A phenylalanine at the end of a helix, just ahead of a histidine-bearing loop, marked the site on this target, a PD-(D/E)XK nuclease superfamily protein from Alphaproteobacteria (possibly a single domain of it). The binder was a 78-residue minibinder. All structures and all changes in binding were computational predictions, with nothing measured at the bench.

Target sequence: MDQDALEKILNAALDALYAHDQPMIVMDVNERTLCARLSAILQNFFHRHSVHAEYNRHGVYPKEIELPNGEGVLTSTRVFPDIIIHQPGHDGENILVIEVKKSTNVMPDETDLRKLEKIKEQIAYCYAVFLRLSAGEGAARANVRMVWV

Starting binder sequence: GEKLSKALKILDEKGAKKFPPSFLANFYSFIYSLPDSGNEESAVRTIVIILLVFNNADDDDDDDFDDDDFDDLLALLS

Predicted structure:
Amino acid sequence: MDQDALEKILNAALDALYAHDQPMIVMDVNERTLCARLSAILQNFFHRHSVHAEYNRHGVYPKEIELPNGEGVLTSTRVFPDIIIHQPGHDGENILVIEVKKSTNVMPDETDLRKLEKIKEQIAYCYAVFLRLSAGEGAARANVRMVWV
Amino acid sequence: GEKLSKALKILDEKGAKKFPPSFLANFYSFIYSLPDSGNEESAVRTIVIILLVFNNADDDDDDDFDDDDFDDLLALLS
């Protein structure tokens, strides 16, 4: 499975999210709720992979990566990817990591893009993607931004 | 619609050979849960994507699409 296939799947899942959940998206519900909905939709496309939201936030062993602190020193930092797709088993693969922000969240894209770059490198995800979901008044599927790392 | 009926027929005929029954049951439930508000095209596209993405995944057996099935599937995306 390559990035083009994952992008097609992700676009179909986003279509379904905005078709199904438009009212709550316009109400600007929290990112955790949108991630849970999107991950549930994504699972419908995978029979050999597991899709998880809030991975490492509910008692699963944390993944740690090295990130510079405020002084530029690399430190081991726990990461909590918003959505992951992986194949379970002893030879399982980490296929895709997804970071999500709502358009109403003022944090710039670059923070998440740099985090994804390190996650992809250090945890060996095959692909990494950042999603800026259109939310709040005027939210529309066409305004979703997708950036592959 | 005619495109959705064709897509569902292809999924019924070919999907049983590619996918576990529990996956297909959940996938049908997902397709039928999509809102009626003009989303037949989205349902058709979703069916076509799952069939195309997983048609060639690691299988060499004879249950792959023939030329007529492939042409029918591609026509649904146009």

The phenylalanine, target F45, was contacted by binder F23 and F30 on helix 2 and by T46 and I50 on helix 3. Binder F19, P20, F23 and F54 lay against the histidine, target H47. Along the target's N-terminal helix, binder I49 and V53 together covered A5, K8 and I9, and binder R45 formed a salt bridge with D15. All changes were made in the binder, each time to the best design so far, termed the template.

Round 1 introduced F19V/F27W. Loop residue F19 had rested on target H47, while F27 on helix 2 had only grazed target N44. Predicted binding deteriorated, and the variant could not be placed reliably on the target. Valine may have been too short to reach the histidine, or tryptophan too bulky for its space.

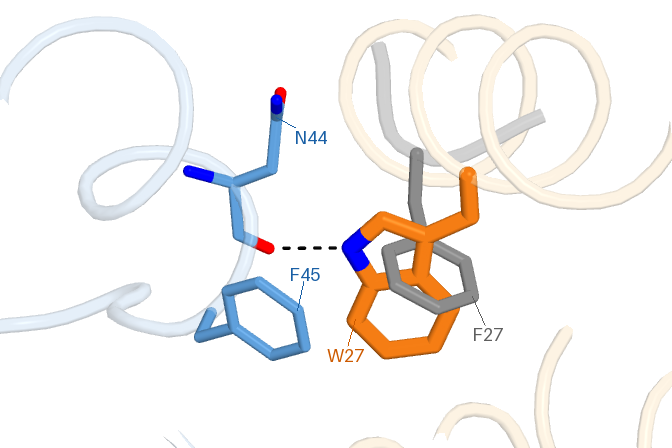
F27W near target N44 and F45, with the old side chain in gray, the new one in orange and target residues in blue. Here and below, any dashes link polar atoms that lie close in one sampled model; the text follows the consensus of the predictions, so the two can differ.

Round 2 placed N26K/S33K on helix 2, where the original residues had lightly touched target N44 and H20, respectively. With these changes in the sequence, computed affinity was lower, and no dependable pose emerged. Long, charged lysines may have fitted poorly where small polar side chains had approached the target.

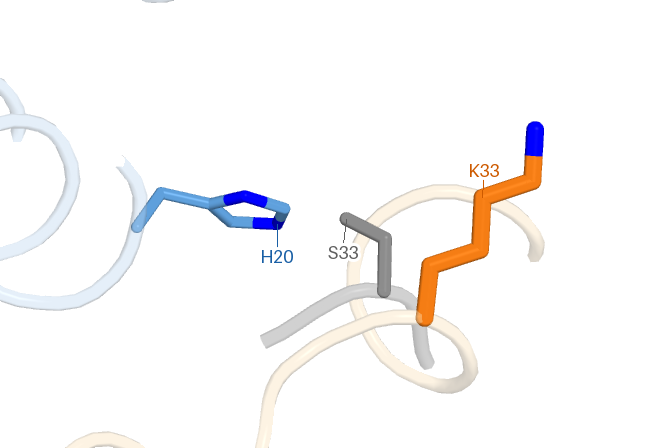
S33K near target H20, with the variant superposed on the template's pose.

Round 3 tested F19L alone, replacing the ring that lay against target H47. Compared with the template, the variant showed a predicted loss of affinity and had no well-defined binding mode. Because leucine preserved hydrophobicity, the result suggested that the histidine was better matched by a flat aromatic face.

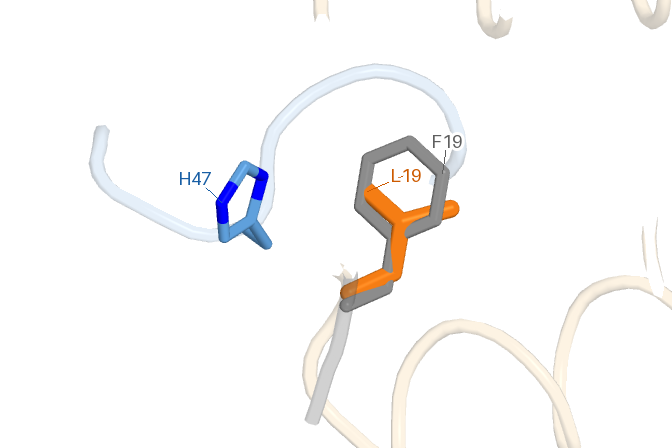
F19L near target H47, with the variant overlaid on the template's pose.

Round 4 combined K18N/V53N. K18 on helix 1 had brushed target H47, and V53 on helix 3 had packed against target A5 and I9. The pair was predicted to be affinity-lowering, and its position on the target was uncertain. A polar amide facing two aliphatic side chains was a plausible cause, although K18N could also have contributed.

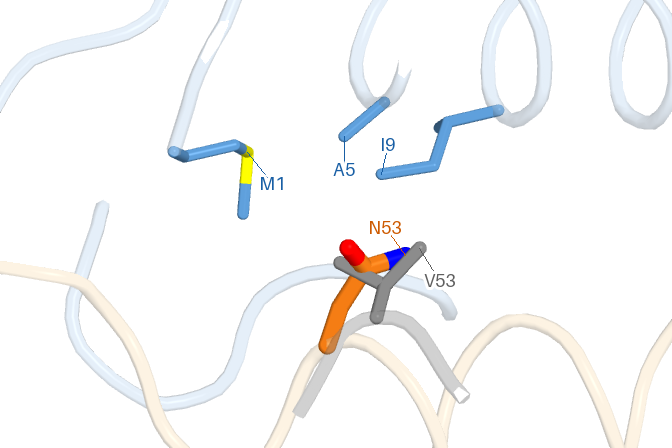
V53N with target M1, A5 and I9.

Round 5 introduced F19M/F23E. F19 had contacted target H47, and F23 had spanned target N44, F45, F46 and H47. Modelled binding weakened, leaving no trustworthy pose. Both rings were removed, and burying a carboxylate beside the target's phenylalanines would probably have been costly.

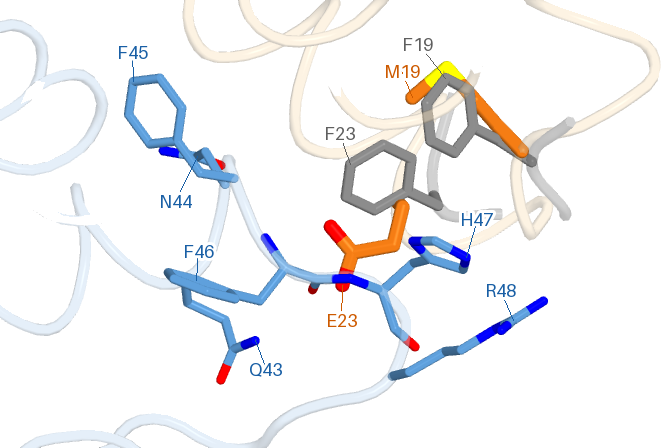
F23E and F19M beside target Q43 through R48, with the variant placed on the template's pose.

Round 6 paired F23L/N26D, altering the ring over target N44 through H47 and the amide at the edge of target N44. Expected affinity was lower, and the complex was not predicted with confidence. Leucine may have covered this stretch less fully, or the added charge may have been unfavorable.

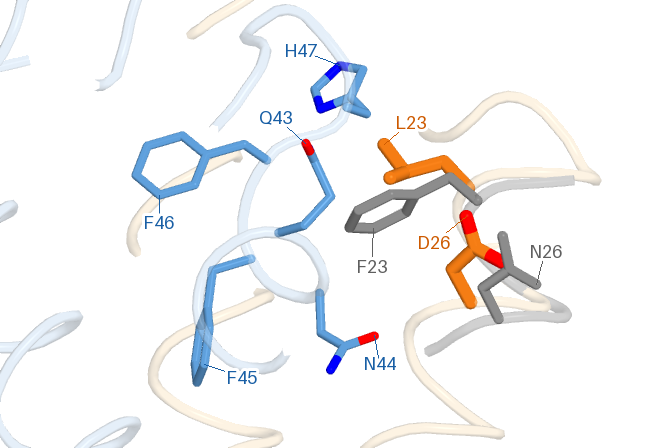
F23L and N26D beside target Q43 through H47, with the variant superposed on the template's pose.

Round 7 made the changes F19Y/F23Y at the two phenylalanines that shared target H47. Relative to the template, the variant lost predicted affinity and lacked a reliable pose. Aromaticity alone was evidently insufficient, perhaps because at least one of the new hydroxyls found no room or no hydrogen-bonding partner.

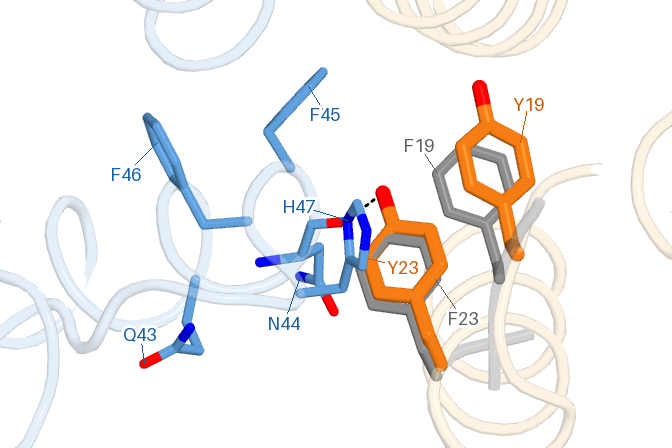
F23Y and F19Y with target Q43 through H47.

Round 8 tested I50F on helix 3, where isoleucine had packed against target F45. The change was predicted to be affinity-enhancing, and the variant became the template. F50 kept that contact, binder F27 now also reached target F45, and binder F54 left target H47 while gaining I9 and F46. The larger ring probably completed an aromatic cluster around target F45 and let its neighbors pack more closely.

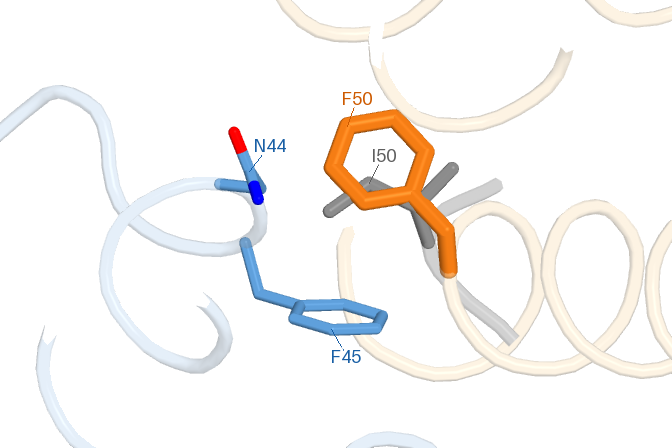
I50F with target N44 and F45.

Round 9 combined F27L/T46S/I49T. F27 and T46 had both contacted target F45, and I49 had lain against target K8. Predicted binding deteriorated sharply, with no credible pose. All three side chains became smaller, which likely stripped nonpolar surface from the center of the interface.

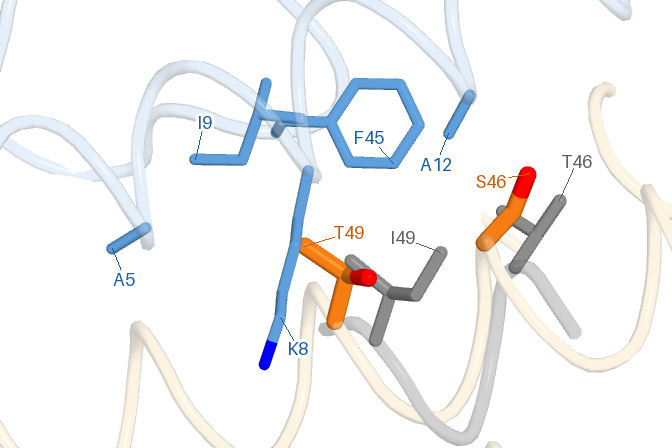
I49T and T46S with target A5, K8, I9, A12 and F45.

Round 10 introduced V53L/A57M. V53 had sat on target A5 and I9, and loop residue A57 had made marginal contact with target R48. With both in place, computed affinity was much lower, and the binder's placement was unresolved. Either larger side chain could have caused crowding. Together with round 4, this hinted that position 53 needed to be both compact and nonpolar.

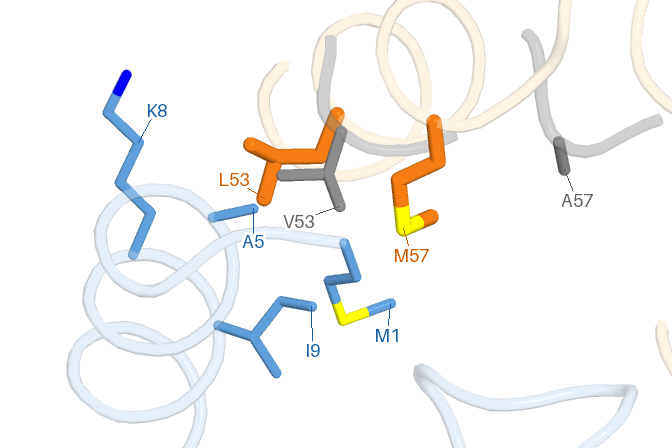
V53L and A57M with target M1, A5, K8 and I9.

Round 11 examined T46S by itself, at a threonine that contacted target F45. Against the template, the variant showed a loss of modelled affinity. S46 still touched target F45; binder F27 gained target N44 and binder I49 gained target I9, while binder P35 lost target H20. Removing a methyl group may have loosened the packing, but the contacts gave no clear explanation.

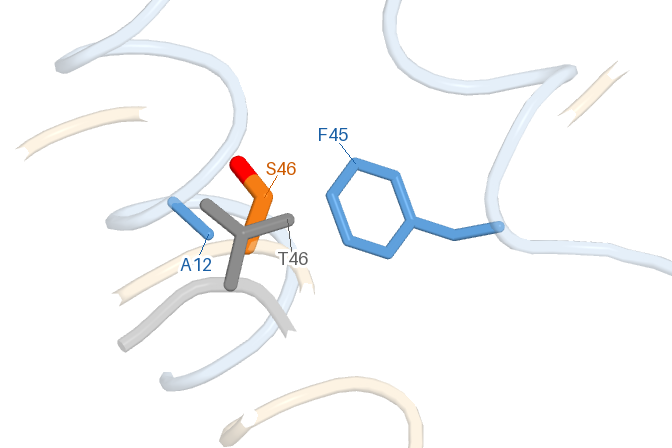
T46S with target A12 and F45.

Round 12 reversed a loop charge with D58K, where the aspartate had just reached target R48. The change was predicted to be affinity-lowering. K58 made no persistent target contact, and binder F23 lost its contact with target F45. A weak attraction to the arginine may have been replaced by repulsion.

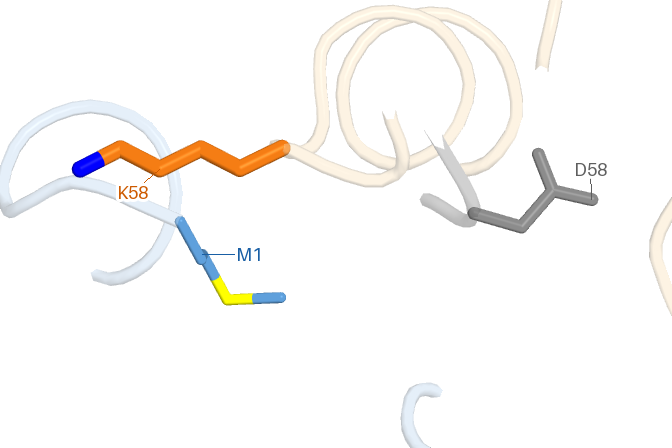
D58K with target M1, showing the template superposed on the variant's pose.

Round 13 introduced S42V/A57T. S42 on helix 3 had lacked any consistent target contact, and A57 had skimmed target R48. Predicted binding improved, and both changes entered the template. V42 packed against target D15, whereas T57 made no stable contact. Added nonpolar surface beside the salt bridge was a plausible reason, though neither change was tested alone.

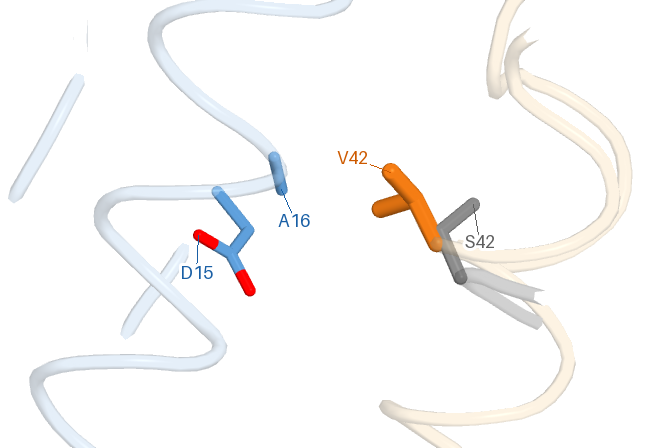
S42V with target D15 and A16.

Round 14 combined F27L/N39H/L74R. In this template F27 had rested on target N44, loop residue N39 had grazed target A19, and L74 on helix 4 had made no regular target contact. Expected affinity fell steeply, and no reliable complex was obtained. F27L recurred from round 9, casting suspicion on the loss of that ring, but arginine at position 74 might also have disturbed the binder's fold.

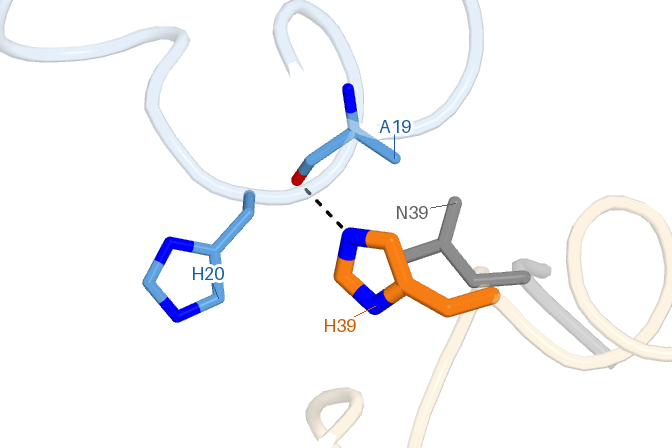
N39H with target A19 and H20.

Round 15 paired N39H/T46S, at the residues bordering target A19 and F45, respectively. Compared with the template, the variant showed a predicted gain in affinity and was carried forward. H39 packed on target A19, and S46 stayed on target F45. Binder S33 gained a hydrogen bond to target H20 and binder V42 reached target A16, while binder P35 lost target H20. Since T46S alone had been unfavorable, the histidine's added contact may have driven the gain, but the template had changed since round 11 and N39H was never isolated.

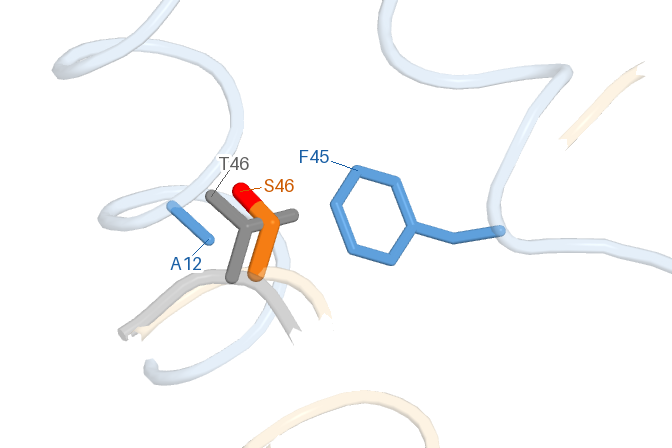
T46S alongside target A12 and F45.

Round 16 introduced F19P/F54R. F19 had lain on target H47, and F54 had covered target M1, I9 and F45. The pair was predicted to be strongly affinity-lowering, and its pose was indeterminate. Proline removed the ring facing the histidine, and arginine brought charge to a hydrophobic patch; either could have disrupted the interface.

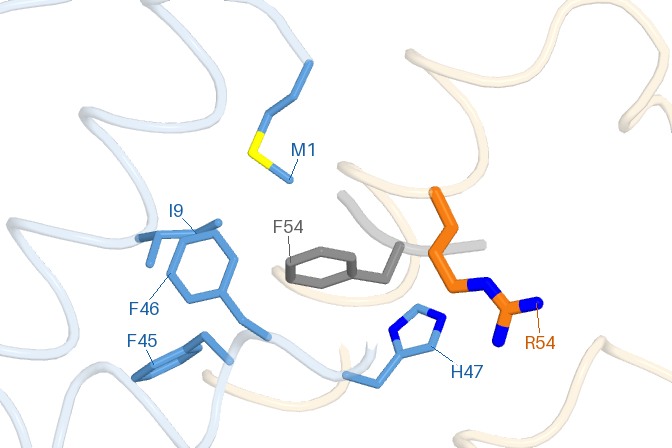
F54R with target M1, I9, F45, F46 and H47.

Round 17 combined Y28R/P35A on helix 2 with D72E on helix 4. None of the three original residues had maintained contact with the target in this template. Modelled binding improved, and all three changes were retained. The new side chains likewise made no lasting target contact, but binder H39 gained a hydrogen bond to the backbone of target A19. The effect was presumably indirect, perhaps because replacing the proline let the adjoining loop settle.

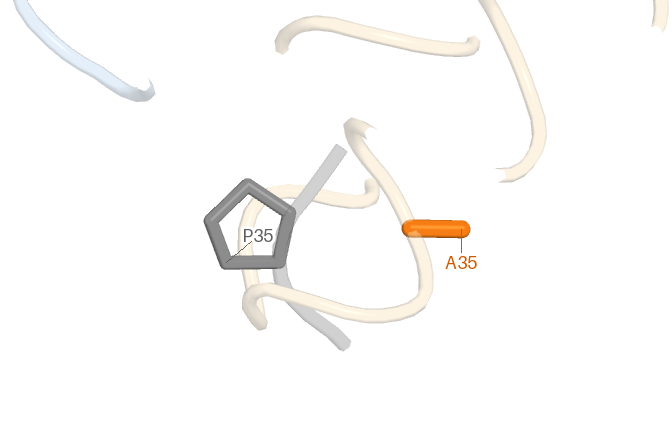
P35A, with the template superposed on the variant's pose and no target residue near enough to be drawn.

The best design was that of round 17, which differed from the start by Y28R/P35A/N39H/S42V/T46S/I50F/A57T/D72E. Its predicted binding was far better than that of the starting binder, and its interface was modelled with confidence.

Final binder sequence: GEKLSKALKILDEKGAKKFPPSFLANFRSFIYSLADSGHEEVAVRSIVIFLLVFNNTDDDDDDDFDDDDFDELLALLS

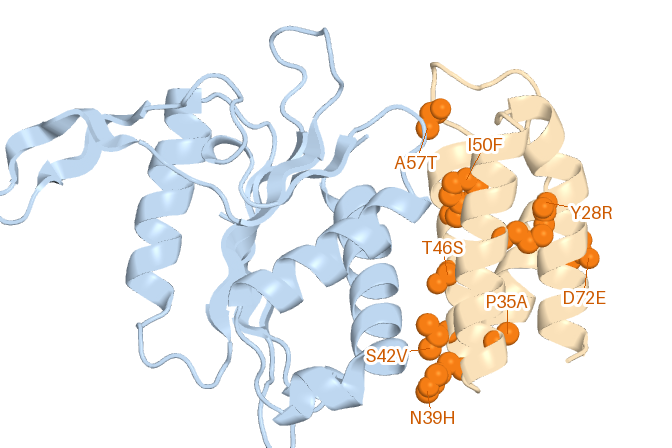
The whole final complex, with the target in pale blue, the binder in pale orange and side chains differing from the start as orange spheres.

Overall, the predictions favored an aromatic enclosure of target F45, supplied by binder F23, F27, F30, F50 and F54, with binder F19 and P20 against target H47. The clearest evidence came from the single changes at positions 50 and 19, where phenylalanine outperformed an aliphatic residue. The target's N-terminal helix was best matched by aliphatic side chains, namely binder V53 on A5 and I9, I49 on K8, I9 and A12, and V42 on D15 and A16. The preferred design placed its polar contacts around this core: binder R45 paired with target D15, and binder N26, S33 and H39 hydrogen-bonded to target N44, H20 and the A19 backbone, respectively. Serine at binder position 46 was favorable only in combination.

The predictions disfavored every variant that replaced binder F19, F23, F27, V53 or F54, even conservatively, although most of these carried other changes as well. They also argued against polar or charged groups on the hydrophobic core, lysines at binder positions 26 and 33 together, and a positive charge at binder position 58, near target R48.